# Mutating a nanobody against an isochorismatase family protein

Our target is an isochorismatase family protein from Micromonosporaceae.

Target sequence: MTAIDYDTRTEALFVSDLQRSEEPTPELIRAAVTETVDRLGERGCAALVAQEFGEHPDCAMTRMQWARHAILEAFRPE

Starting nanobody, numbered sequentially along the chain: EVQLVESGGRLVRTGGSLRLSCAASGFTSGINYMGWFRQAPGKEREVVAAIVVSYGVTWHADFVKGRFTISRDNAKNTVYLQMNSLKPEDTAVYYCAAFEYSSSSPSSPILYWGQGTQVTVSS

The two are predicted to dock like this:
């Protein structure tokens, strides 16, 4: 398991099934990131973010803002 | 100071080709994604193609697959849309967009739009 950078983690969470309204725990967020990167790869996650940016740009902005904040908290050094 | 400037839109005949350009300037951090969108009269804006800058991965909407190609010149921070086999249905204002993760606040991404360039395809 190699280190996954911050941008890749946020993109993986962005394209995952988790929703802000579910208030997912840091543990759930970390698991979703791992599953999503394993399934889609870094390039696959980025491609889906680009698609959502094109189809729903305002929603994509809001979701990316949530994802970036959530990753910062979920991967905070203990 | 941050600007996206489209160019290349004009009148062409059905079956013709056209290349659009979008020059990006004023960005201090890297652009993460760029894309082309279009809006025809009476229709909503729709995505045409996008490129993930860091990986060079491209995505094209199904309605343009095989006819349009997005590409990027890394040296100029410019993206292109090569449009072949043009149809009257392709008539629209074409917009360039860029999506940048803010370096000053990791949770505050920024979306930029160009002013658009008109493409008209006649019979």
């Amino acid at each position: 398991m190699t280190a996954i950078d911050y941008d890749t983690r946020t993109e993986a969470l962005f394209v995952s099934d988790l929703q802000r309204s579910e208030e997912p725990t840091p543990e759930l967020i970390r698991a979703a990131v791992t599953e999503t990167v394993d399934r889609l790869g870094e390039r696959g996650c980025a491609a889906l973010v680009a698609q959502e940016f094109g189809e729903h740009p305002d929603c994509a902005m809001t979701r990316m803002q949530w994802a970036r904040h959530a990753i910062l908290e979920a991967f905070r050094p203990e | 100071e941050v600007q996206l400037v489209e160019s290349g839109g004009r009148l062409v005949r059905t079956g013709g080709s056209l290349r659009l350009s979008c020059a990006a300037s004023g960005f201090t951090s890297g652009i993460n994604y760029m894309g082309w969108f279009r809006q025809a009269p009476g229709k909503e804006r729709e995505v045409v193609a996008a490129i993930v800058v860091s990986y060079g991965v491209t995505w094209h909407a199904d309605f343009v697959k095989g006819r349009f190609t997005i590409s990027r010149d890394n040296a100029k921070n410019t993206v292109y849309l090569q449009m072949n086999s043009l149809k009257p249905e392709d008539t629209a204002v074409y917009y360039c967009a860029a999506f940048e993760y803010s370096s000053s606040s990791p949770s505050s991404p920024i979306l930029y739009w160009g002013q658009g360039t008109q493409v008209t395809v006649s019979s």

Every structure and outcome we discuss is computed rather than measured, with each predicted complex scored at its interface.

## Round 1: Tyr55Gly, Phe99Asn and Tyr101Phe

We begin with three aromatic residues on the binder. Tyr55 in CDR2 becomes glycine, while in CDR3 Phe99 becomes asparagine and Tyr101 becomes phenylalanine. The starting design cannot be placed reliably on the target, so we have no old contacts to describe.

By the score, the variant is about level with the start, which remains the current lead. Phe101 rests against target Met64 and Arg68, but Gly55 only grazes target Arg43, and Asn99 only brushes Phe53 and Met61. Gains and losses may be cancelling, though we cannot separate them.

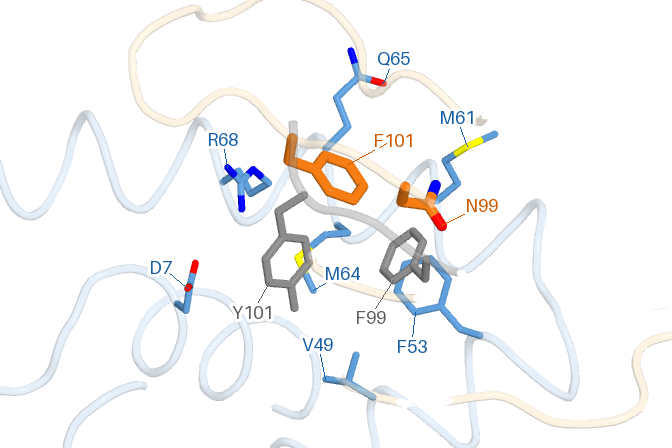
Tyr101Phe and Phe99Asn, with old side chains in gray, new ones in orange, and target residues including Phe53, Met61, Met64 and Arg68 in blue. The close-ups each come from a single predicted structure, whose polar contacts are dashed; the text goes by what most predictions agree on, which may be fewer bonds.

## Round 2: Tyr55Trp, Ser102Thr and Ile110Tyr

Again from the start, with no dependable old contacts, binder Tyr55 grows to tryptophan, and CDR3 takes threonine at 102 and tyrosine at 110.

The score hardly moves, and we keep the start. Trp55 lies against target Glu42 and Ala46 and makes a backbone hydrogen bond to Arg43. Thr102 skims target Asp7 and Arg68, and Tyr110 finds no consistent partner. Added bulk, in this combination, seems to offer little.

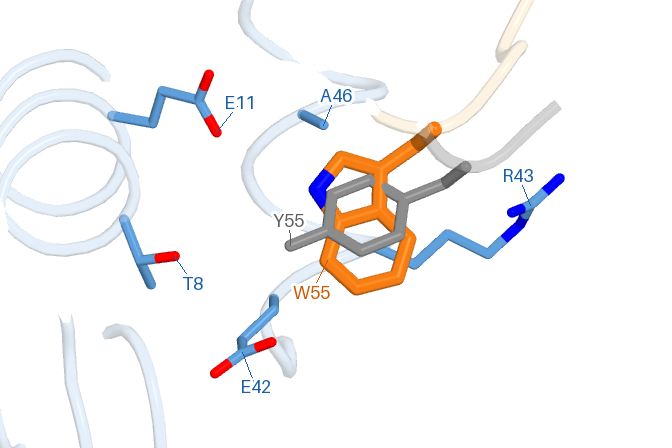
Tyr55Trp, shown with target Glu42, Arg43 and Ala46.

## Round 3: Asn32Tyr, Pro106Asp and Pro109Tyr

Now binder Asn32 in CDR1 becomes tyrosine, and two CDR3 prolines give way to aspartate and tyrosine. Their original contacts are likewise unknown.

This variant is neither superior nor inferior to any clear degree, so the start stays. Replacing prolines generally loosens a loop, but this complex is also too uncertain to offer a structural explanation.

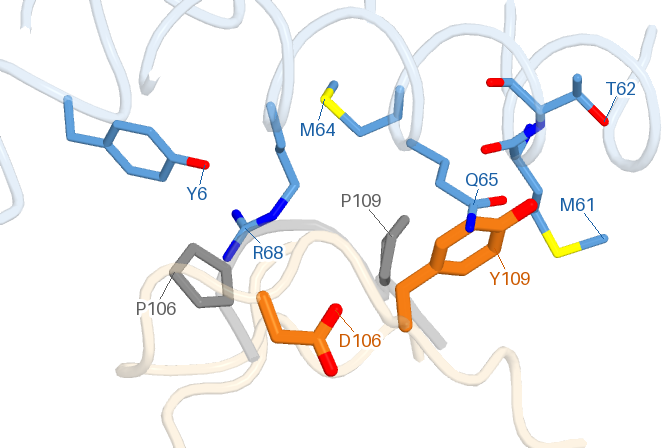
Pro109Tyr and Pro106Asp, shown with target Met61, Met64, Gln65 and Arg68.

## Round 4: Tyr55Arg and Pro106Gln

Here binder Tyr55 becomes a positively charged arginine and Pro106 becomes glutamine, still with no reliable picture of what either touched.

The pair is superior by the score and gives us a new current lead. Arg55 forms salt bridges with target Glu11 and Glu42 and also leans on Glu42, while Gln106 makes no lasting contact. Charge pairing is a plausible reason, since tyrosine, glycine and tryptophan cannot supply it. Still, the two mutations arrive together, and we carry both forward without dividing the credit.

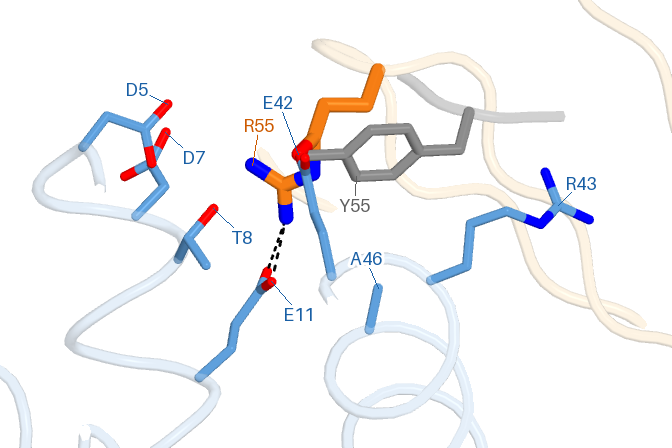
Tyr55Arg, shown with target Thr8, Glu11, Glu42 and Arg43.

## Round 5: Val57Met and Tyr101Glu

In the current lead, binder Val57 sits against target Arg43 and Ala46, while binder Tyr101 hydrogen-bonds to target Asp7 and lies along Arg68. We change them to methionine and glutamate.

The result is inferior by the score, and we discard it. The binder no longer has a trustworthy placement. Glutamate removes a ring and could put negative charge near target Asp7, but the longer methionine might also fit poorly.

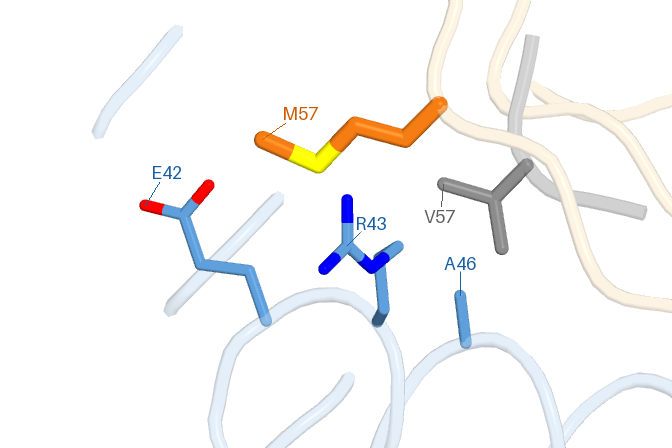
Val57Met, shown with target Glu42, Arg43 and Ala46.

## Round 6: Tyr33Lys, Trp59Asn and Ile110Trp

This round changes all three binder loops. Tyr33, which hydrogen-bonds to target Glu11 and contacts Val49, becomes lysine. Trp59, which covers target Ala47 and Gln51, becomes asparagine. Ile110, which just reaches target Met61, becomes tryptophan.

By the score this design is far inferior, and the current lead stands. No dependable complex emerges. Removing two engaged aromatic rings probably costs packing, although the added bulk at 110 may contribute.

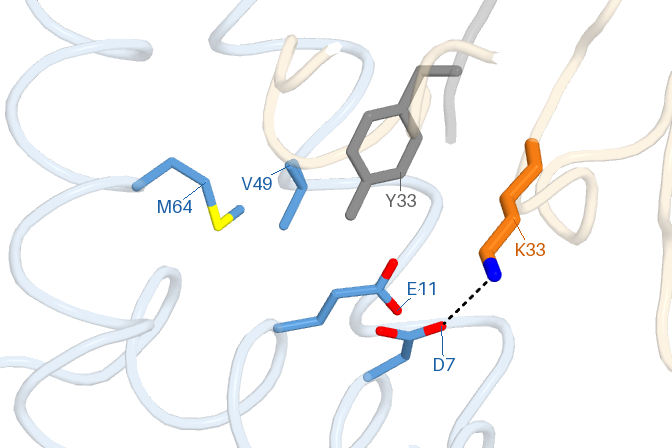
Tyr33Lys, shown with target Asp7, Glu11, Val49 and Met64.

## Round 7: Arg55Lys

Next comes a single mutation. Binder Arg55, which pairs with target Glu11 and Glu42, becomes lysine.

The two designs are roughly tied, so arginine stays. Lysine keeps the salt bridge to Glu11 and loses the one to Glu42, while binder Pro109 settles onto target Met61. We can infer that a positive charge within reach of Glu11 matters more than which side chain delivers it.

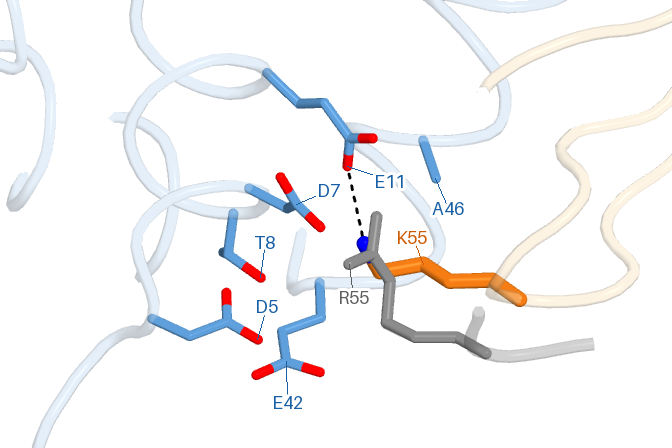
Arg55Lys, shown with target Thr8, Glu11 and Glu42.

## Round 8: Tyr101Phe

Recall that binder Tyr101 hydrogen-bonds to target Asp7 and contacts Arg68. What happens if we remove only its hydroxyl?

Phenylalanine is superior by the score and joins the current lead. The hydrogen bond goes, but the ring now nestles among target Phe53, Met64 and Arg68, and binder Pro109 gains contact with target Met61. This largely nonpolar patch appears to suit a ring with no polar tip to satisfy. Notice that the same mutation was part of a tie in round 1, where its companions and background were different.

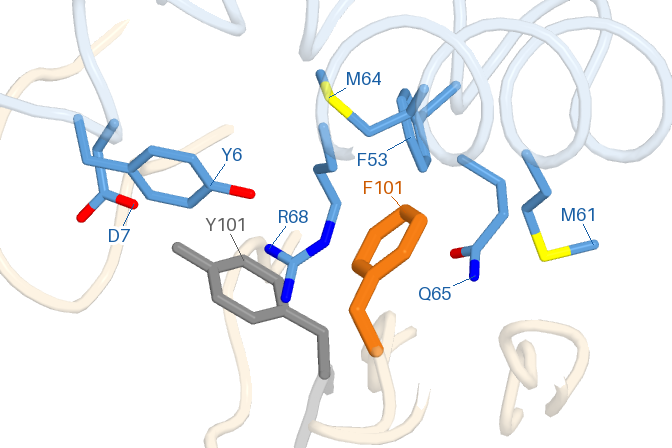
Tyr101Phe, shown with target Asp7, Phe53, Met64 and Arg68.

## Round 9: Ala50Val

Binder Ala50, in CDR2, happens to touch the target's own Ala50. We enlarge the binder's residue to valine.

This small addition proves far superior by the score, and we keep it. Val50 holds on to target Ala50 and also reaches Phe53, probably filling space that alanine left empty. Elsewhere, backbone hydrogen bonds appear from binder Arg55 to target Arg43 and from binder Ser104 to target Gln65. Target Gly54 also trades binder Phe37 for Trp59 as a partner, so some of the benefit may come from the whole interface resettling.

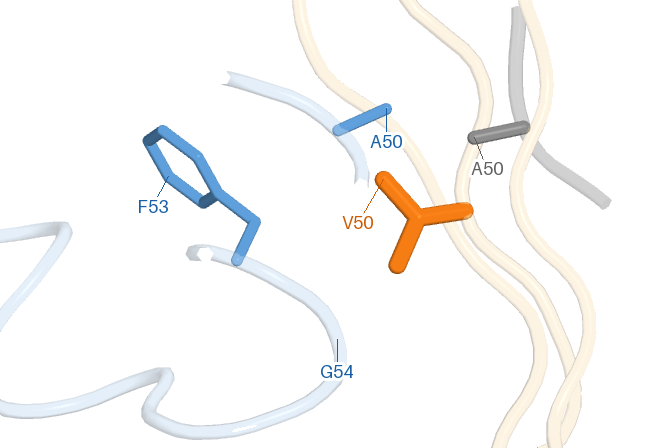
Binder Ala50Val, shown with target Ala50, Phe53 and Gly54.

## Round 10: Asn32His and Val57Trp

Binder Asn32, in light contact with target Asp7 and Glu11, becomes histidine. Binder Val57, seated on target Arg43, Ala46 and Ala47, becomes tryptophan.

We get a far inferior design by the score and keep neither mutation. His32 hydrogen-bonds to target Asp7, while Trp57 meets Glu42 and Arg43 and leaves both alanines. Its neighbors suffer too: Val50 loses target Phe53, Val52 loses target Ala46, and Arg55 loses its backbone bond to target Arg43. The pattern suggests that the large ring pries CDR2 off the helix, though this round does not isolate it.

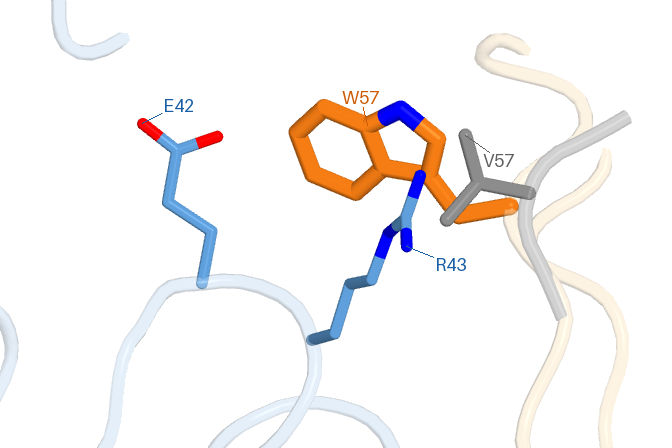
Val57Trp with target Glu42 and Arg43, the old binder overlaid on the new pose.

## Round 11: Asn32Arg, Gln106Pro and Pro109Gly

Binder Asn32, at the fringe of target Asp7 and Glu11, now becomes arginine. Gln106, which has no stable partner, returns to proline. Pro109, which rests on target Met61 and Gln65, becomes glycine.

Together they are superior by the score, and all three enter the current lead. Arg32 forms a salt bridge with target Asp7, and Pro106 lies against target Leu72. There are apparent costs: Arg32 comes near the like charge of target Arg68, and Gly109 retains only faint contacts. The round 9 links from binder Val50 to target Phe53, Trp59 to Gly54, and Ser104 to Gln65 also disappear. Presumably the new interactions outweigh these losses.

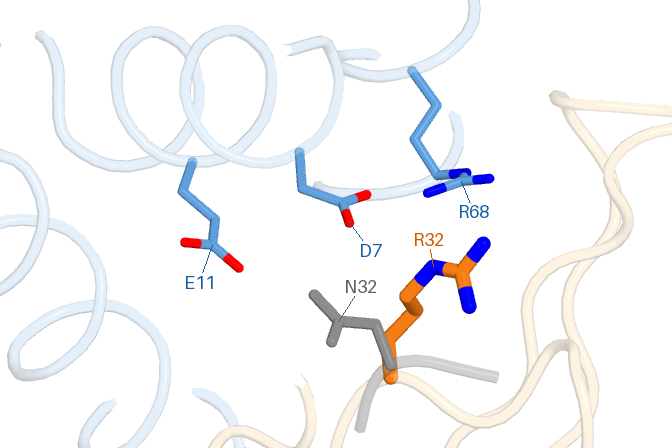
Asn32Arg, shown with target Asp7, Glu11 and Arg68.

## Round 12: Tyr33Arg and Phe101Gln

Binder Tyr33 now hydrogen-bonds to target Glu11 and presses against it, Val49, Phe53 and Met64. Binder Phe101 contacts target Phe53, Met61, Met64, Gln65 and Arg68. We substitute arginine and glutamine, respectively.

The variant is far inferior by the score and is set aside. Its position on the target becomes uncertain. Arginine could in principle pair with Glu11, but losing both rings likely strips too much nonpolar contact from target Phe53 and Met64.

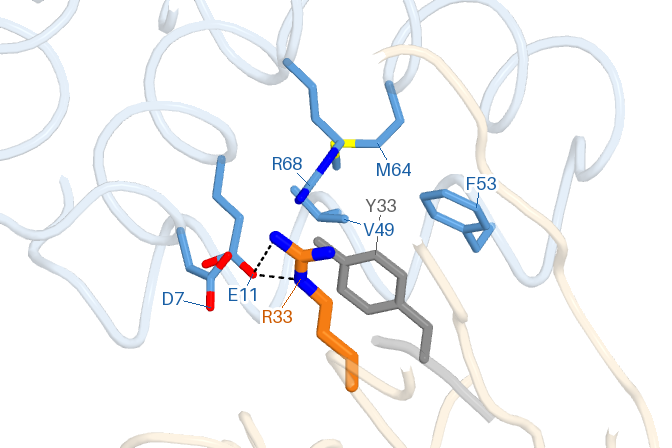
Tyr33Arg, shown with target Glu11, Val49, Phe53 and Met64.

## Round 13: Trp59Thr and Gly109Lys

Binder Trp59, spanning target Ala50, Gln51 and Glu55, shrinks to threonine. Binder Gly109, which brushes target Met61 and Gln65, becomes lysine.

Against the current lead, this pair is far inferior by the score, so we drop it. Thr59 manages only a glancing contact with target Ala47, and Lys109 engages nothing steadily. Threonine is probably too small to replace the broad indole ring, with lysine offering no visible compensation.

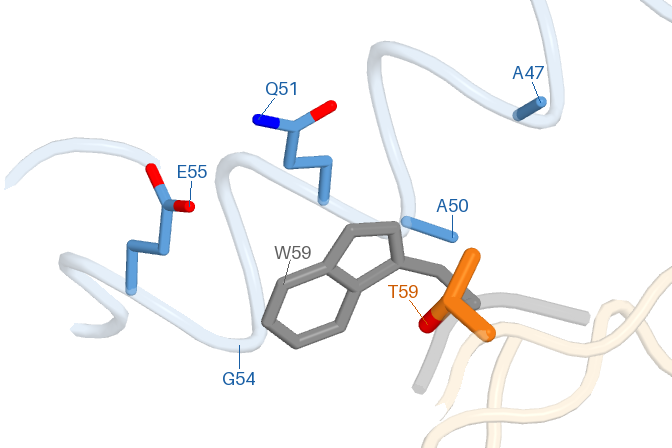
Trp59Thr, shown with target Ala47, Ala50, Gln51 and Glu55.

## Round 14: Val50Ile and Val57Gln

We turn to two valines in the binder's CDR2. Val50, on target Ala50, becomes isoleucine, and Val57, on target Arg43, Ala46 and Ala47, becomes glutamine.

The score marks this design as inferior, leaving the current lead in place. Gln57 loses target Ala47, yet Ile50 adds target Phe53 and Gly54, and binder Val52, Arg55 and Trp59 all gain packing. The contacts do not readily explain the result. Crowding at 50 or a polar amide against a nonpolar surface at 57 are only possibilities.

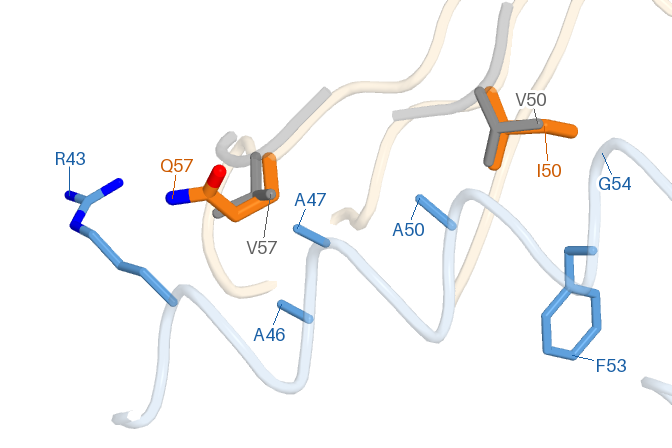
Val57Gln and Val50Ile, shown with target Arg43, Ala46, Ala47, Ala50, Phe53 and Gly54.

## Round 15: Ser102Tyr and Ser107Asn

In the binder's CDR3, Ser102 grazes target Arg68, and Ser107 grazes target Gln65 and His69. They become tyrosine and asparagine.

The score is essentially unchanged, and the serines stay. Tyr102 still only skims Arg68, and Asn107 only Gln65, although binder Gly109 gains a backbone hydrogen bond to target Gln65. Both positions seem peripheral enough to tolerate these changes.

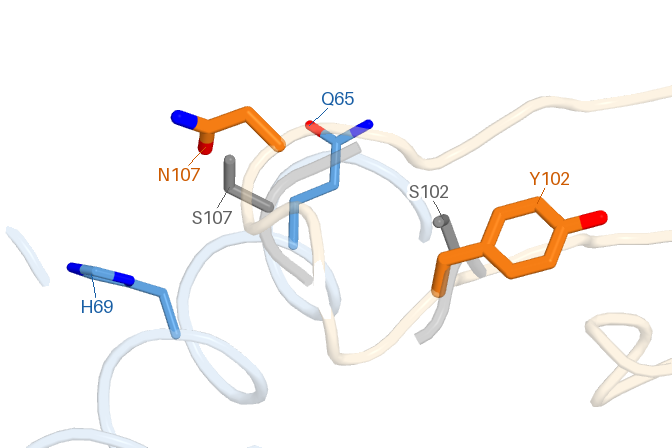
Ser107Asn and Ser102Tyr, shown with target Gln65 and His69.

## Round 16: Phe101Gln

Here binder Phe101 alone becomes glutamine, replacing the ring that sits among target Phe53, Met61, Met64, Gln65 and Arg68.

Glutamine is far inferior by the score, so phenylalanine stays. Gln101 holds only Arg68. Binder Arg32 also loses its salt bridge to target Asp7, and Trp59 loses target Ala50 and Glu55, though Arg55 gains contact with target Glu42. The ring apparently steadies the interface well beyond its own patch. This also means that round 12 cannot tell us how much harm Tyr33Arg does by itself.

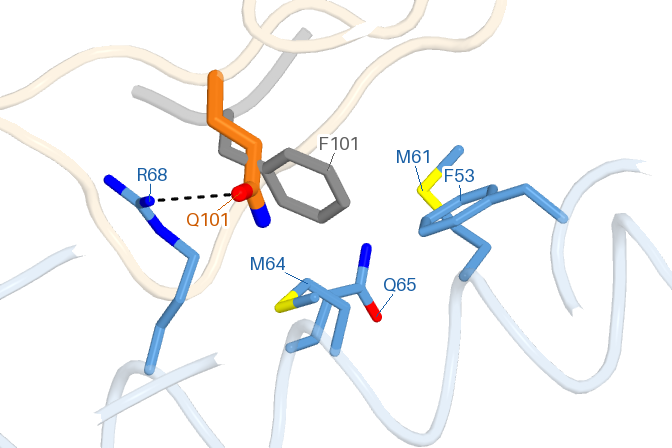
Phe101Gln, shown with target Phe53, Met61, Met64, Gln65 and Arg68.

## The resulting design: Asn32Arg, Ala50Val, Tyr55Arg, Tyr101Phe and Pro109Gly

The best design overall comes from round 11. It is far superior to the start by the score, and its interface is predicted with confidence.

Final sequence: EVQLVESGGRLVRTGGSLRLSCAASGFTSGIRYMGWFRQAPGKEREVVAVIVVSRGVTWHADFVKGRFTISRDNAKNTVYLQMNSLKPEDTAVYYCAAFEFSSSSPSSGILYWGQGTQVTVSS

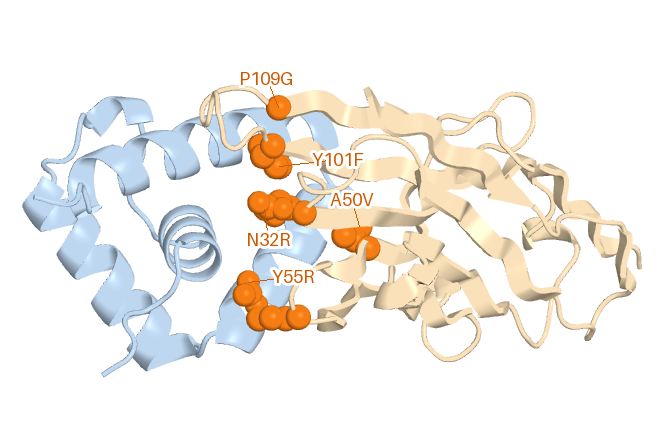
The whole final complex, with the target in pale blue, the binder in pale orange, and side chains that differ from the start as orange spheres.

So what does this target want from a binder? The predictions favor aromatic rings over the helical surface around target Phe53, Met61 and Met64. Binder Phe101 has the most direct support, being superior to both tyrosine and glutamine. Tyr33 and Phe99 share that surface, and Trp59 covers target Ala50, Gln51 and Glu55, although none of those three is tested alone.

Along the target's alanine-rich stretch, the predictions favor compact nonpolar side chains: valine over alanine at binder position 50, with valines also in place at 52 and 57. Toward the edges, binder Val47 meets target Gly54, and Pro106 meets target Leu72. The favored designs answer the target's acidic residues with positive charge, using arginine or lysine at 55 for Glu11 and, less certainly, arginine at 32 for Asp7.

The predictions argue against trading the rings at binder positions 33, 59 and 101 for polar or charged side chains. They also caution against enlarging Val57, since every variant that does so is inferior, though always alongside another mutation. Extra contacts alone are no guarantee of stronger predicted binding.